The target is the UPF0102 protein ROA7745_01258 from Roseovarius.

Target sequence: MTGQTDINARSAAARARRDAGQRADLSGRSAEARVAAEYERMGYDLIETRWRGTGGEVDFIFAQGDLLVFTEVKKARSIDAAIRSLRTGQMQRIHRAASEYLAHAPNGQLSEVRFDLAAMDGSGHIQLIENAFGHF

Starting minibinder sequence: MRRKTVPETAEDLIKLIEYVVRFLEEGGAGDPEAVETLLLMVKSNATYLLRRIREDARSGGSSRRRR

Predicted complex (target, then binder):
């Protein structure tokens, strides 16, 4: 009883948090939720949201088999503007966050790694650019 | 569950290059840091496409030497 009830309560709380985030800020939080849904549709597992290390942060960490994907979400009026808004300094911070995450994870040093940009326009269209900043 | 295919990855590269063209057409050369960032993304994405192609060739290389 208690175990199933606790699992259901955690699931309901997770859904409530996602719903509240969409209502509170339709620009950034809505974009993140749509991007996460897109990755889950493609079969990726969501591992972390807004993961922060001491040297940087990243919007999402996904996994598929031995692959870990570090994804940054950018939303703007157009796909082109969203892509342009990702700066090299932020790319460097995401790489530092990824290195720290991999050092923390038990098998992180053996993982294949990919750094994605998920760009979204004002209509909610997503351009997913796999390995958009893999070597900086 | 399914990874993007090699052709699907190549289509993403085409779209990214089209974005670079539009950026330049709209006067983007006036922001050379932004142009550099976009071109670095093109390079990184293309490198991934090449890795995917090499993975496929390695998987089937023994049976396709004669091709």
């Amino acid at each position: 009883m208690t175990g199933q009830t606790d699992i259901n309560a955690r699931s309901a709380a997770a859904r409530a948090r996602r719903d509240a985030g969409q209502r509170a800020d339709l620009s950034g939080r809505s974009a993140e939720a749509r991007v996460a849904a897109e990755y889950e549709r493609m079969g990726y597992d969501l591992i972390e949201t807004r993961w922060r290390g001491t040297g940087g942060e990243v919007d999402f960490i996904f996994a598929q088999g031995d692959l870990l994907v570090f994804t940054e979400v950018k939303k703007a009026r157009s796909i082109d503007a969203a892509i342009r808004s990702l700066r090299t300094g932020q790319m460097q911070r995401i790489h530092r966050a990824a290195s720290e995450y991999l050092a923390h994870a038990p098998n992180g040093q053996l993982s294949e790694v990919r750094f994605d940009l998920a760009a979204m326009d004002g209509s909610g269209h997503i351009q997913l650019i796999e390995n958009a900043f893999g070597h900086f | 569950m399914r990874r993007k295919t090699v052709p699907e990855t190549a289509e993403d590269l085409i779209k990214l290059i089209e974005y670079v063209v539009r950026f330049l057409e709209e006067g983007g050369a006036g922001d050379p840091e932004a142009v550099e960032t976009l071109l670095l993304m093109v390079k990184s994405n293309a490198t991934y496409l090449l890795r995917r192609i090499r993975e496929d060739a390695r998987s089937g290389g023994s049976s396709r030497r004669r091709r």

All structures, and the effect of every substitution, come from computational prediction rather than measurement.

## Mutant 1

Binder R3 grazes target Q64 and E112 from a loop, while E33, in the binder's second helix, has no steady partner. What does R3→K + E33→S do?

The mutant is predicted to bind more weakly, so the starting design remains the baseline. K3 only grazes Q64, and binder Y19 stops packing against target Q127. These small shifts do not clearly explain the loss.

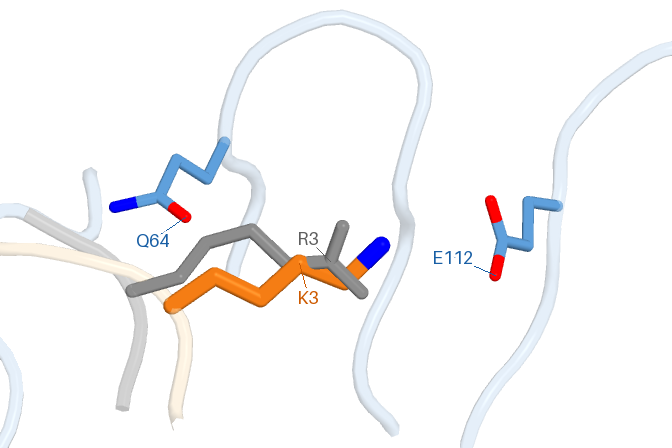
R3→K beside target Q64 and E112, with the old side chain gray, the new one orange and target residues blue. Only one of the repeated predictions is pictured each time, with dashes for its possible hydrogen bonds; the text goes by what most predictions agree on, which may be fewer bonds.

## Mutant 2

Binder K4, in the loop, rests against target E130, and first-helix L16 meets target I83 and I129. How does K4→P + L16→I fare?

Predicted binding is far weaker, and no reliable pose emerges. Proline may restrict the loop, or isoleucine may fit the helix poorly; the two effects cannot be separated.

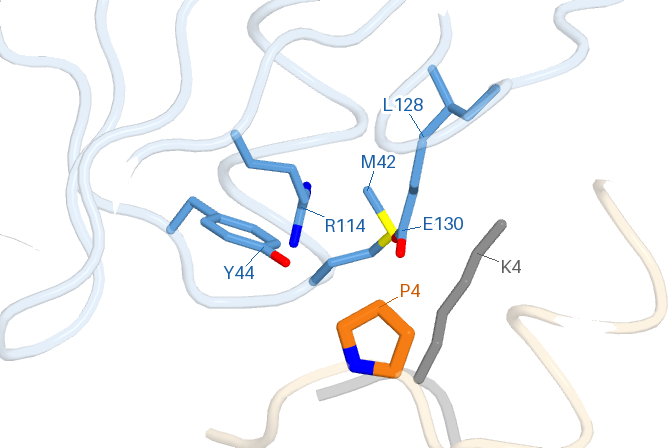
K4→P near target M42, L128 and E130.

## Mutant 3

What follows from R3→Q + L40→F, where binder R3 brushes target Q64 and E112 and second-helix L40 lies against target F136?

The pair is predicted to impair binding. Q3 has no lasting contact, while F40 keeps F136 and adds target M91. However, binder Y19 and S44 each lose a hydrogen bond, to target Q127 and N131 respectively, which may outweigh the extra packing.

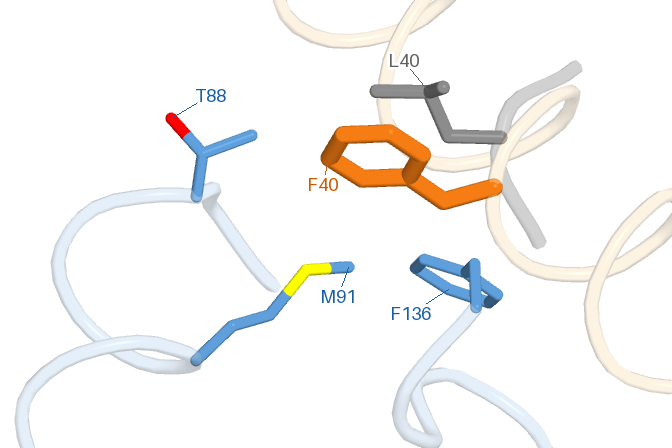
L40→F with target T88, M91 and F136.

## Mutant 4

In the binder's first helix, L16 touches target I83 and I129, and F23 leans on target R84. What is the effect of L16→M + F23→D?

This mutant is predicted to bind more weakly. D23 forms a salt bridge with R84, but M16 keeps only I129, and binder Y19 loses packing with target I79 and its hydrogen bond to Q127. New polar contacts apparently fail to replace the lost hydrophobic ones.

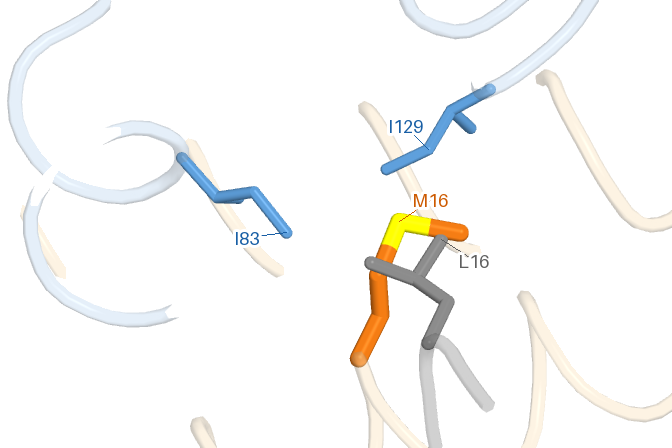
L16→M beside target I83 and I129.

## Mutant 5

T37, in the binder's second helix, only skims target L86, T88 and M91. What happens with T37→F?

Weaker binding is predicted. The binder adopts a different pose, with F37 against target F70, H95, A98, S99, L102 and V113. The move suggests that the original arrangement does not readily accommodate the ring.

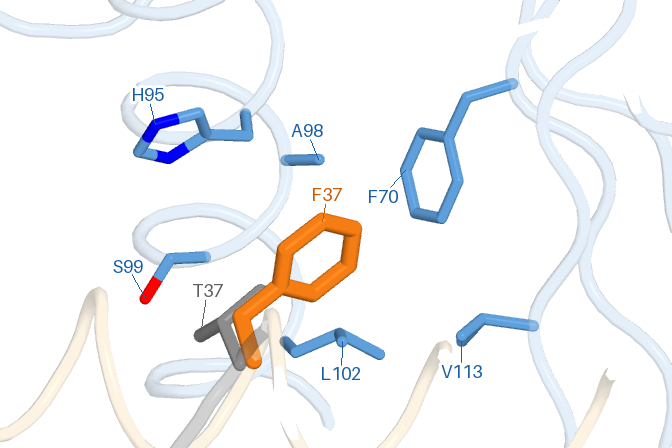
T37→F with target F70, H95 and L102, the old binder laid onto the new pose.

## Mutant 6

Binder N45, in the second helix, hydrogen-bonds to the backbone of target E130, and its own backbone bonds to that of target N131. How does N45→V change things?

The mutant is predicted to bind far more tightly and becomes the baseline. V45 only brushes target I129 through A132, but binder K4 gains contacts with target L128 and E130, and binder T37 settles against target M91. Binder D12 also no longer sits near the like charge of E130. Valine may be cheaper to shield from water than asparagine, and may let the binder seat better.

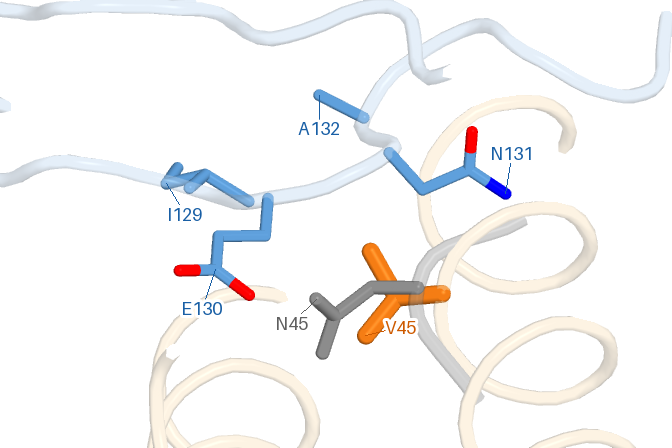
N45→V alongside target I129, E130, N131 and A132.

## Mutant 7

With V45 in place, binder T37 hydrogen-bonds to target T88 and touches target M91. What does T37→Y do?

It is predicted to impair binding severely. Y37 bonds to the backbone of target I83 and contacts L86 and M91, while binder M41 loses those last two partners. The ring seems to displace a useful neighbor while giving up the T88 bond.

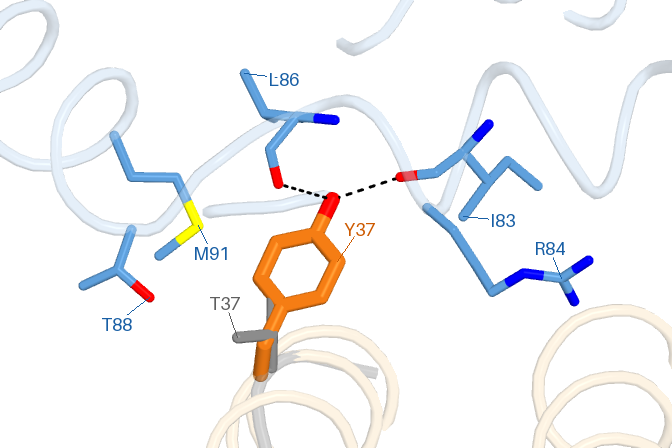
T37→Y among target I83, L86, T88 and M91.

## Mutant 8

How does T37→W fare, replacing the same binder threonine against target T88 and M91?

Much weaker binding is predicted. W37 lies against target R87 and T88 and still bonds to T88, but binder M41 loses M91, and binder L16 loses target I83. Bulk here probably disturbs the surrounding packing even when a hydrogen bond survives.

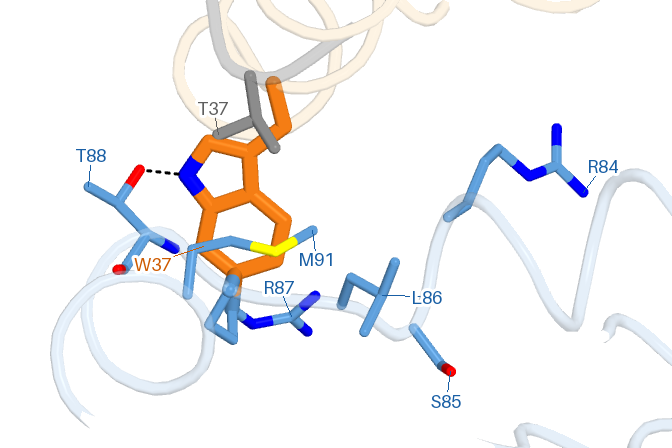
T37→W near target R87, T88 and M91.

## Mutant 9

Binder S44, in the second helix, hydrogen-bonds to the backbone of target N131, G134 and H135 and nestles against F133 and H135. What comes of S44→M?

The mutant is predicted to bind far more weakly and cannot be placed with confidence. Methionine lacks the hydroxyl and is probably too long for this close approach to the target's loop.

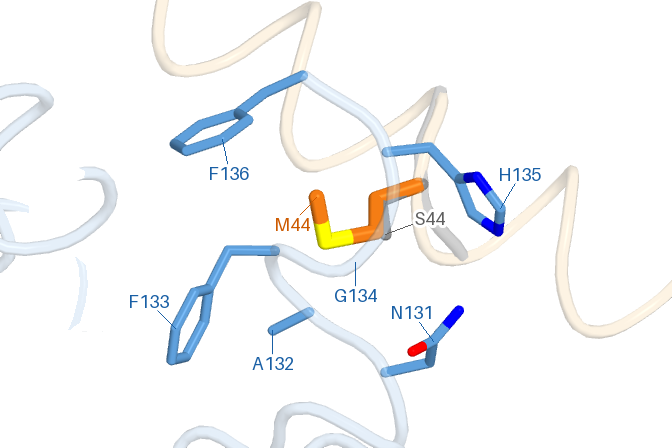
S44→M laid onto the baseline pose, beside target N131 through F136.

## Mutant 10

Binder K15, in the first helix, scarcely reaches target Q127, while binder T37 engages target T88 and M91. What does K15→L + T37→S bring?

The pair is predicted to improve binding, and both substitutions join V45 in the baseline. L15 packs against Q127, which also gains a hydrogen bond from binder D12. S37 bonds to both the side chain and backbone of T88. Either site could account for the gain, since neither substitution is tested alone.

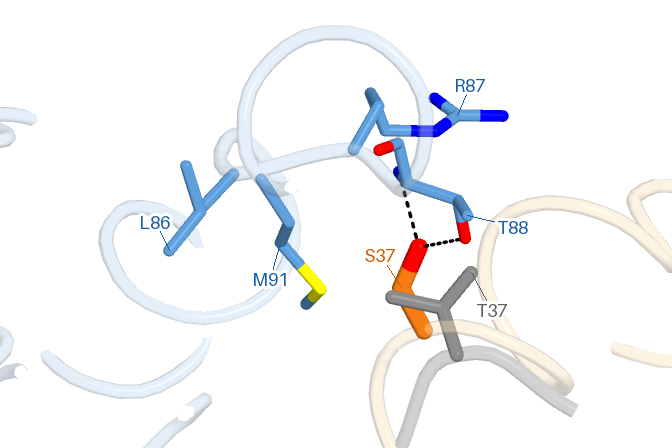
T37→S with target L86, R87, T88 and M91.

## Mutant 11

Binder R2, in the loop, shares a backbone hydrogen bond with target M42, and first-helix D12 bonds to target Q127. What is the result of R2→W + D12→Y?

Binding is predicted to be much weaker, with no dependable pose to inspect. Two charged residues become large aromatics at once, so the cause is unresolved.

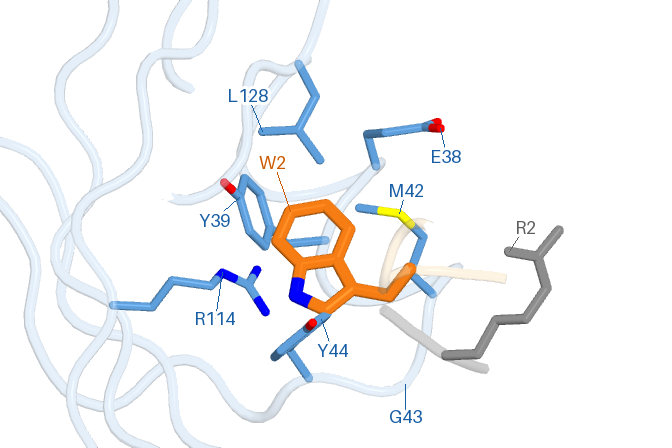
R2→W laid onto the baseline pose, near target M42, G43 and Y44.

## Mutant 12

In the binder's second helix, L38 touches target R84, and M41 sits among target I83, L86, M91 and L117. How does L38→K + M41→F fare?

It is predicted to impair binding greatly. K38 gains a salt bridge with target D80 but lies beside positively charged R84. F41 reaches target A132 and F133 but loses L117. Repulsion, a rigid ring replacing a flexible chain, or both may be responsible.

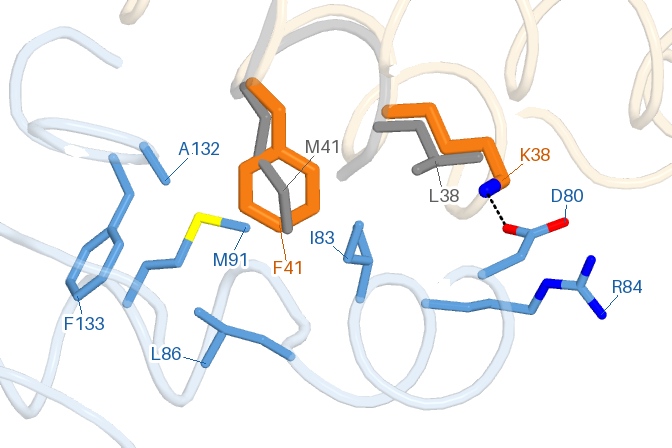
L38→K + M41→F with target D80, I83, R84, L86 and M91.

## Mutant 13

What happens with L16→R + F23→M, given that binder L16 covers target I83 and I129 and binder F23 meets target R84?

The prediction is weaker binding. R16 keeps I129 and bonds to target Q127 but leaves I83, and M23 hardly reaches R84. Binder D12 and L15 both lose Q127, suggesting that arginine competes with them for it.

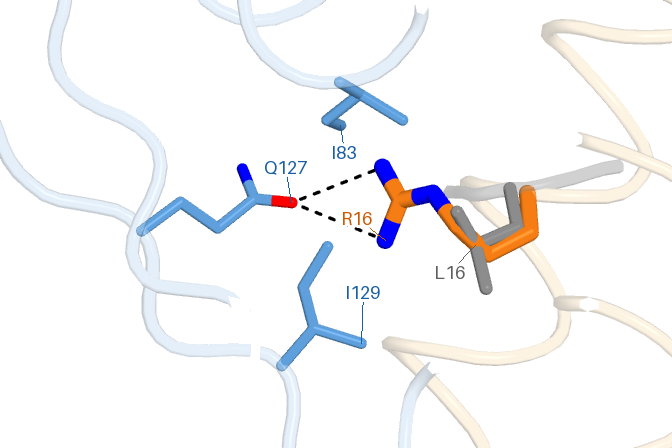
L16→R beside target I83, Q127 and I129.

## Mutant 14

Binder L15 rests on target Q127, and its neighbor L16 on target I83 and I129. What does L15→F + L16→F do?

This mutant is predicted to bind far more weakly. F16 keeps both partners, but F15 moves to target I79 and I83. Binder Y19 shifts from I79 toward target R84, and binder D12 loses its bond to Q127. The adjacent rings may crowd this face of the helix.

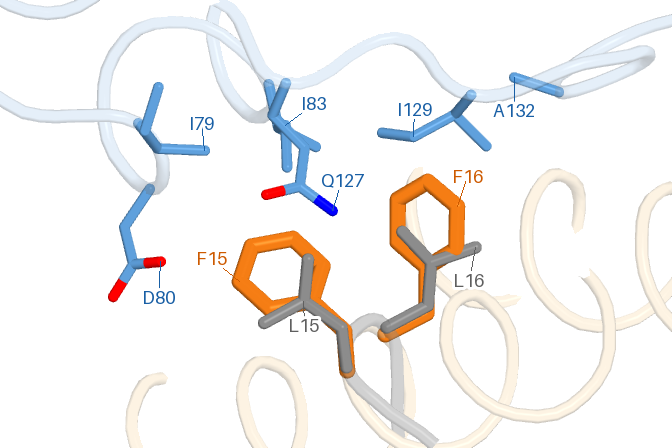
L15→F + L16→F among target I79, I83, Q127 and I129.

## Mutant 15

Binder M41 contacts target I83, L86, M91 and L117, and T47, farther along the same helix, touches target H135. What follows from M41→F + T47→K?

Predicted binding falls sharply, and no trustworthy pose is found. Both mutants carrying F41 fare badly, which casts suspicion on the ring, although each includes a second substitution.

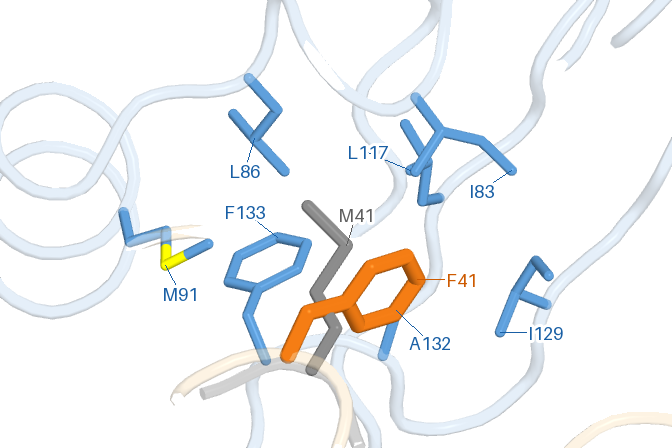
M41→F laid onto the baseline pose, with target I83, L86, M91 and L117.

## Mutant 16

S59, late in the binder's second helix, makes no lasting contact with the target. What is the effect of S59→T?

Predicted binding is essentially unchanged, and the baseline keeps serine. T59 has no steady partner either, as expected of a conservative change away from the interface.

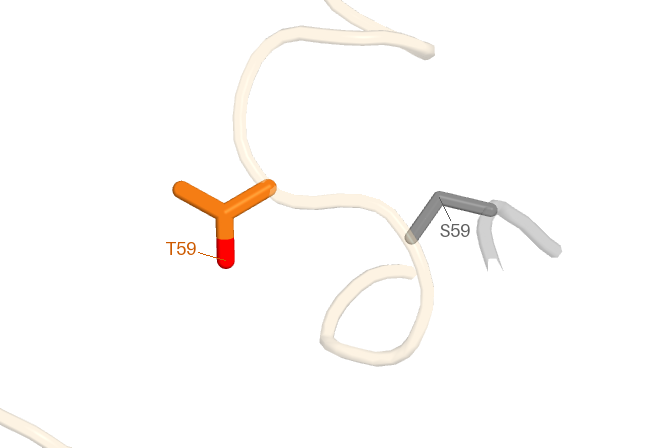
S59→T with the old binder laid onto the new pose and no target residue close enough to draw.

## Mutant 17

Binder F23 lies against target R84, and binder L40 against target F136. How does F23→W + L40→H fare?

It is predicted to bind about as tightly as the baseline and is not carried forward. W23 keeps R84, while H40 keeps F136 and adds target T88. Binder S37 loses a hydrogen bond to T88, so gains and losses may cancel.

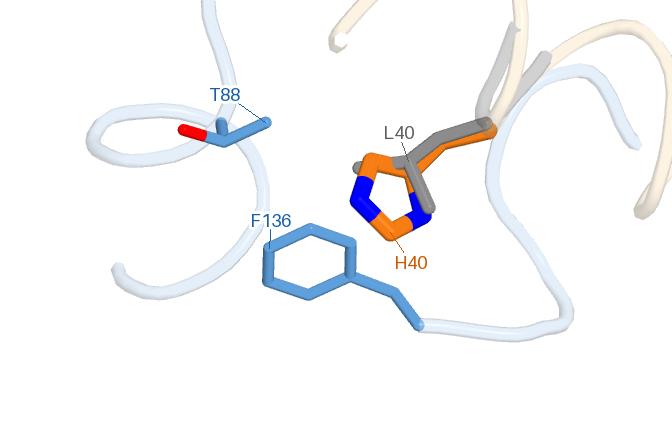
L40→H beside target T88 and F136.

## What the target wants

The best design carries K15→L + T37→S + N45→V. It has a confidently modelled interface and is predicted to bind far more tightly than the start.

Final sequence: MRRKTVPETAEDLILLIEYVVRFLEEGGAGDPEAVESLLLMVKSVATYLLRRIREDARSGGSSRRRR

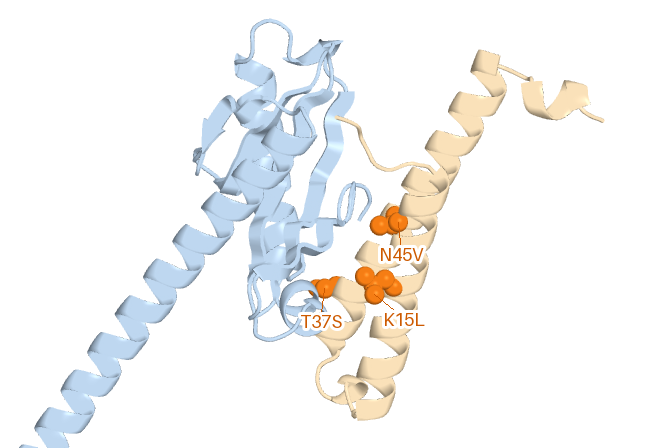
The whole final complex, with the target pale blue, the binder pale orange and the side chains changed from the start as orange spheres.

The predictions favor moderately sized hydrophobic side chains at the binder's center: L16 against target I83 and I129, and M41 among target I83, L86, M91 and L117. Valine at binder position 45 gives the clearest gain, despite its light contacts. Small hydroxyl side chains suit the target's loops, with binder S37 at target T88 and binder S44 along the backbone of target N131 to H135. The benefit of S37 is seen only together with binder L15, which rests on target Q127.

Around this center, binder Y19 covers target I79, D80 and I83, and binder R22 pairs with D80. An aromatic at binder position 23 appears to suit target R84.

The predictions disfavor aromatic rings at binder position 37 and methionine at 44. Paired substitutions also argue, less directly, against replacing L16 or M41. A new salt bridge or a larger side chain tends not to pay when it costs neighboring residues their contacts.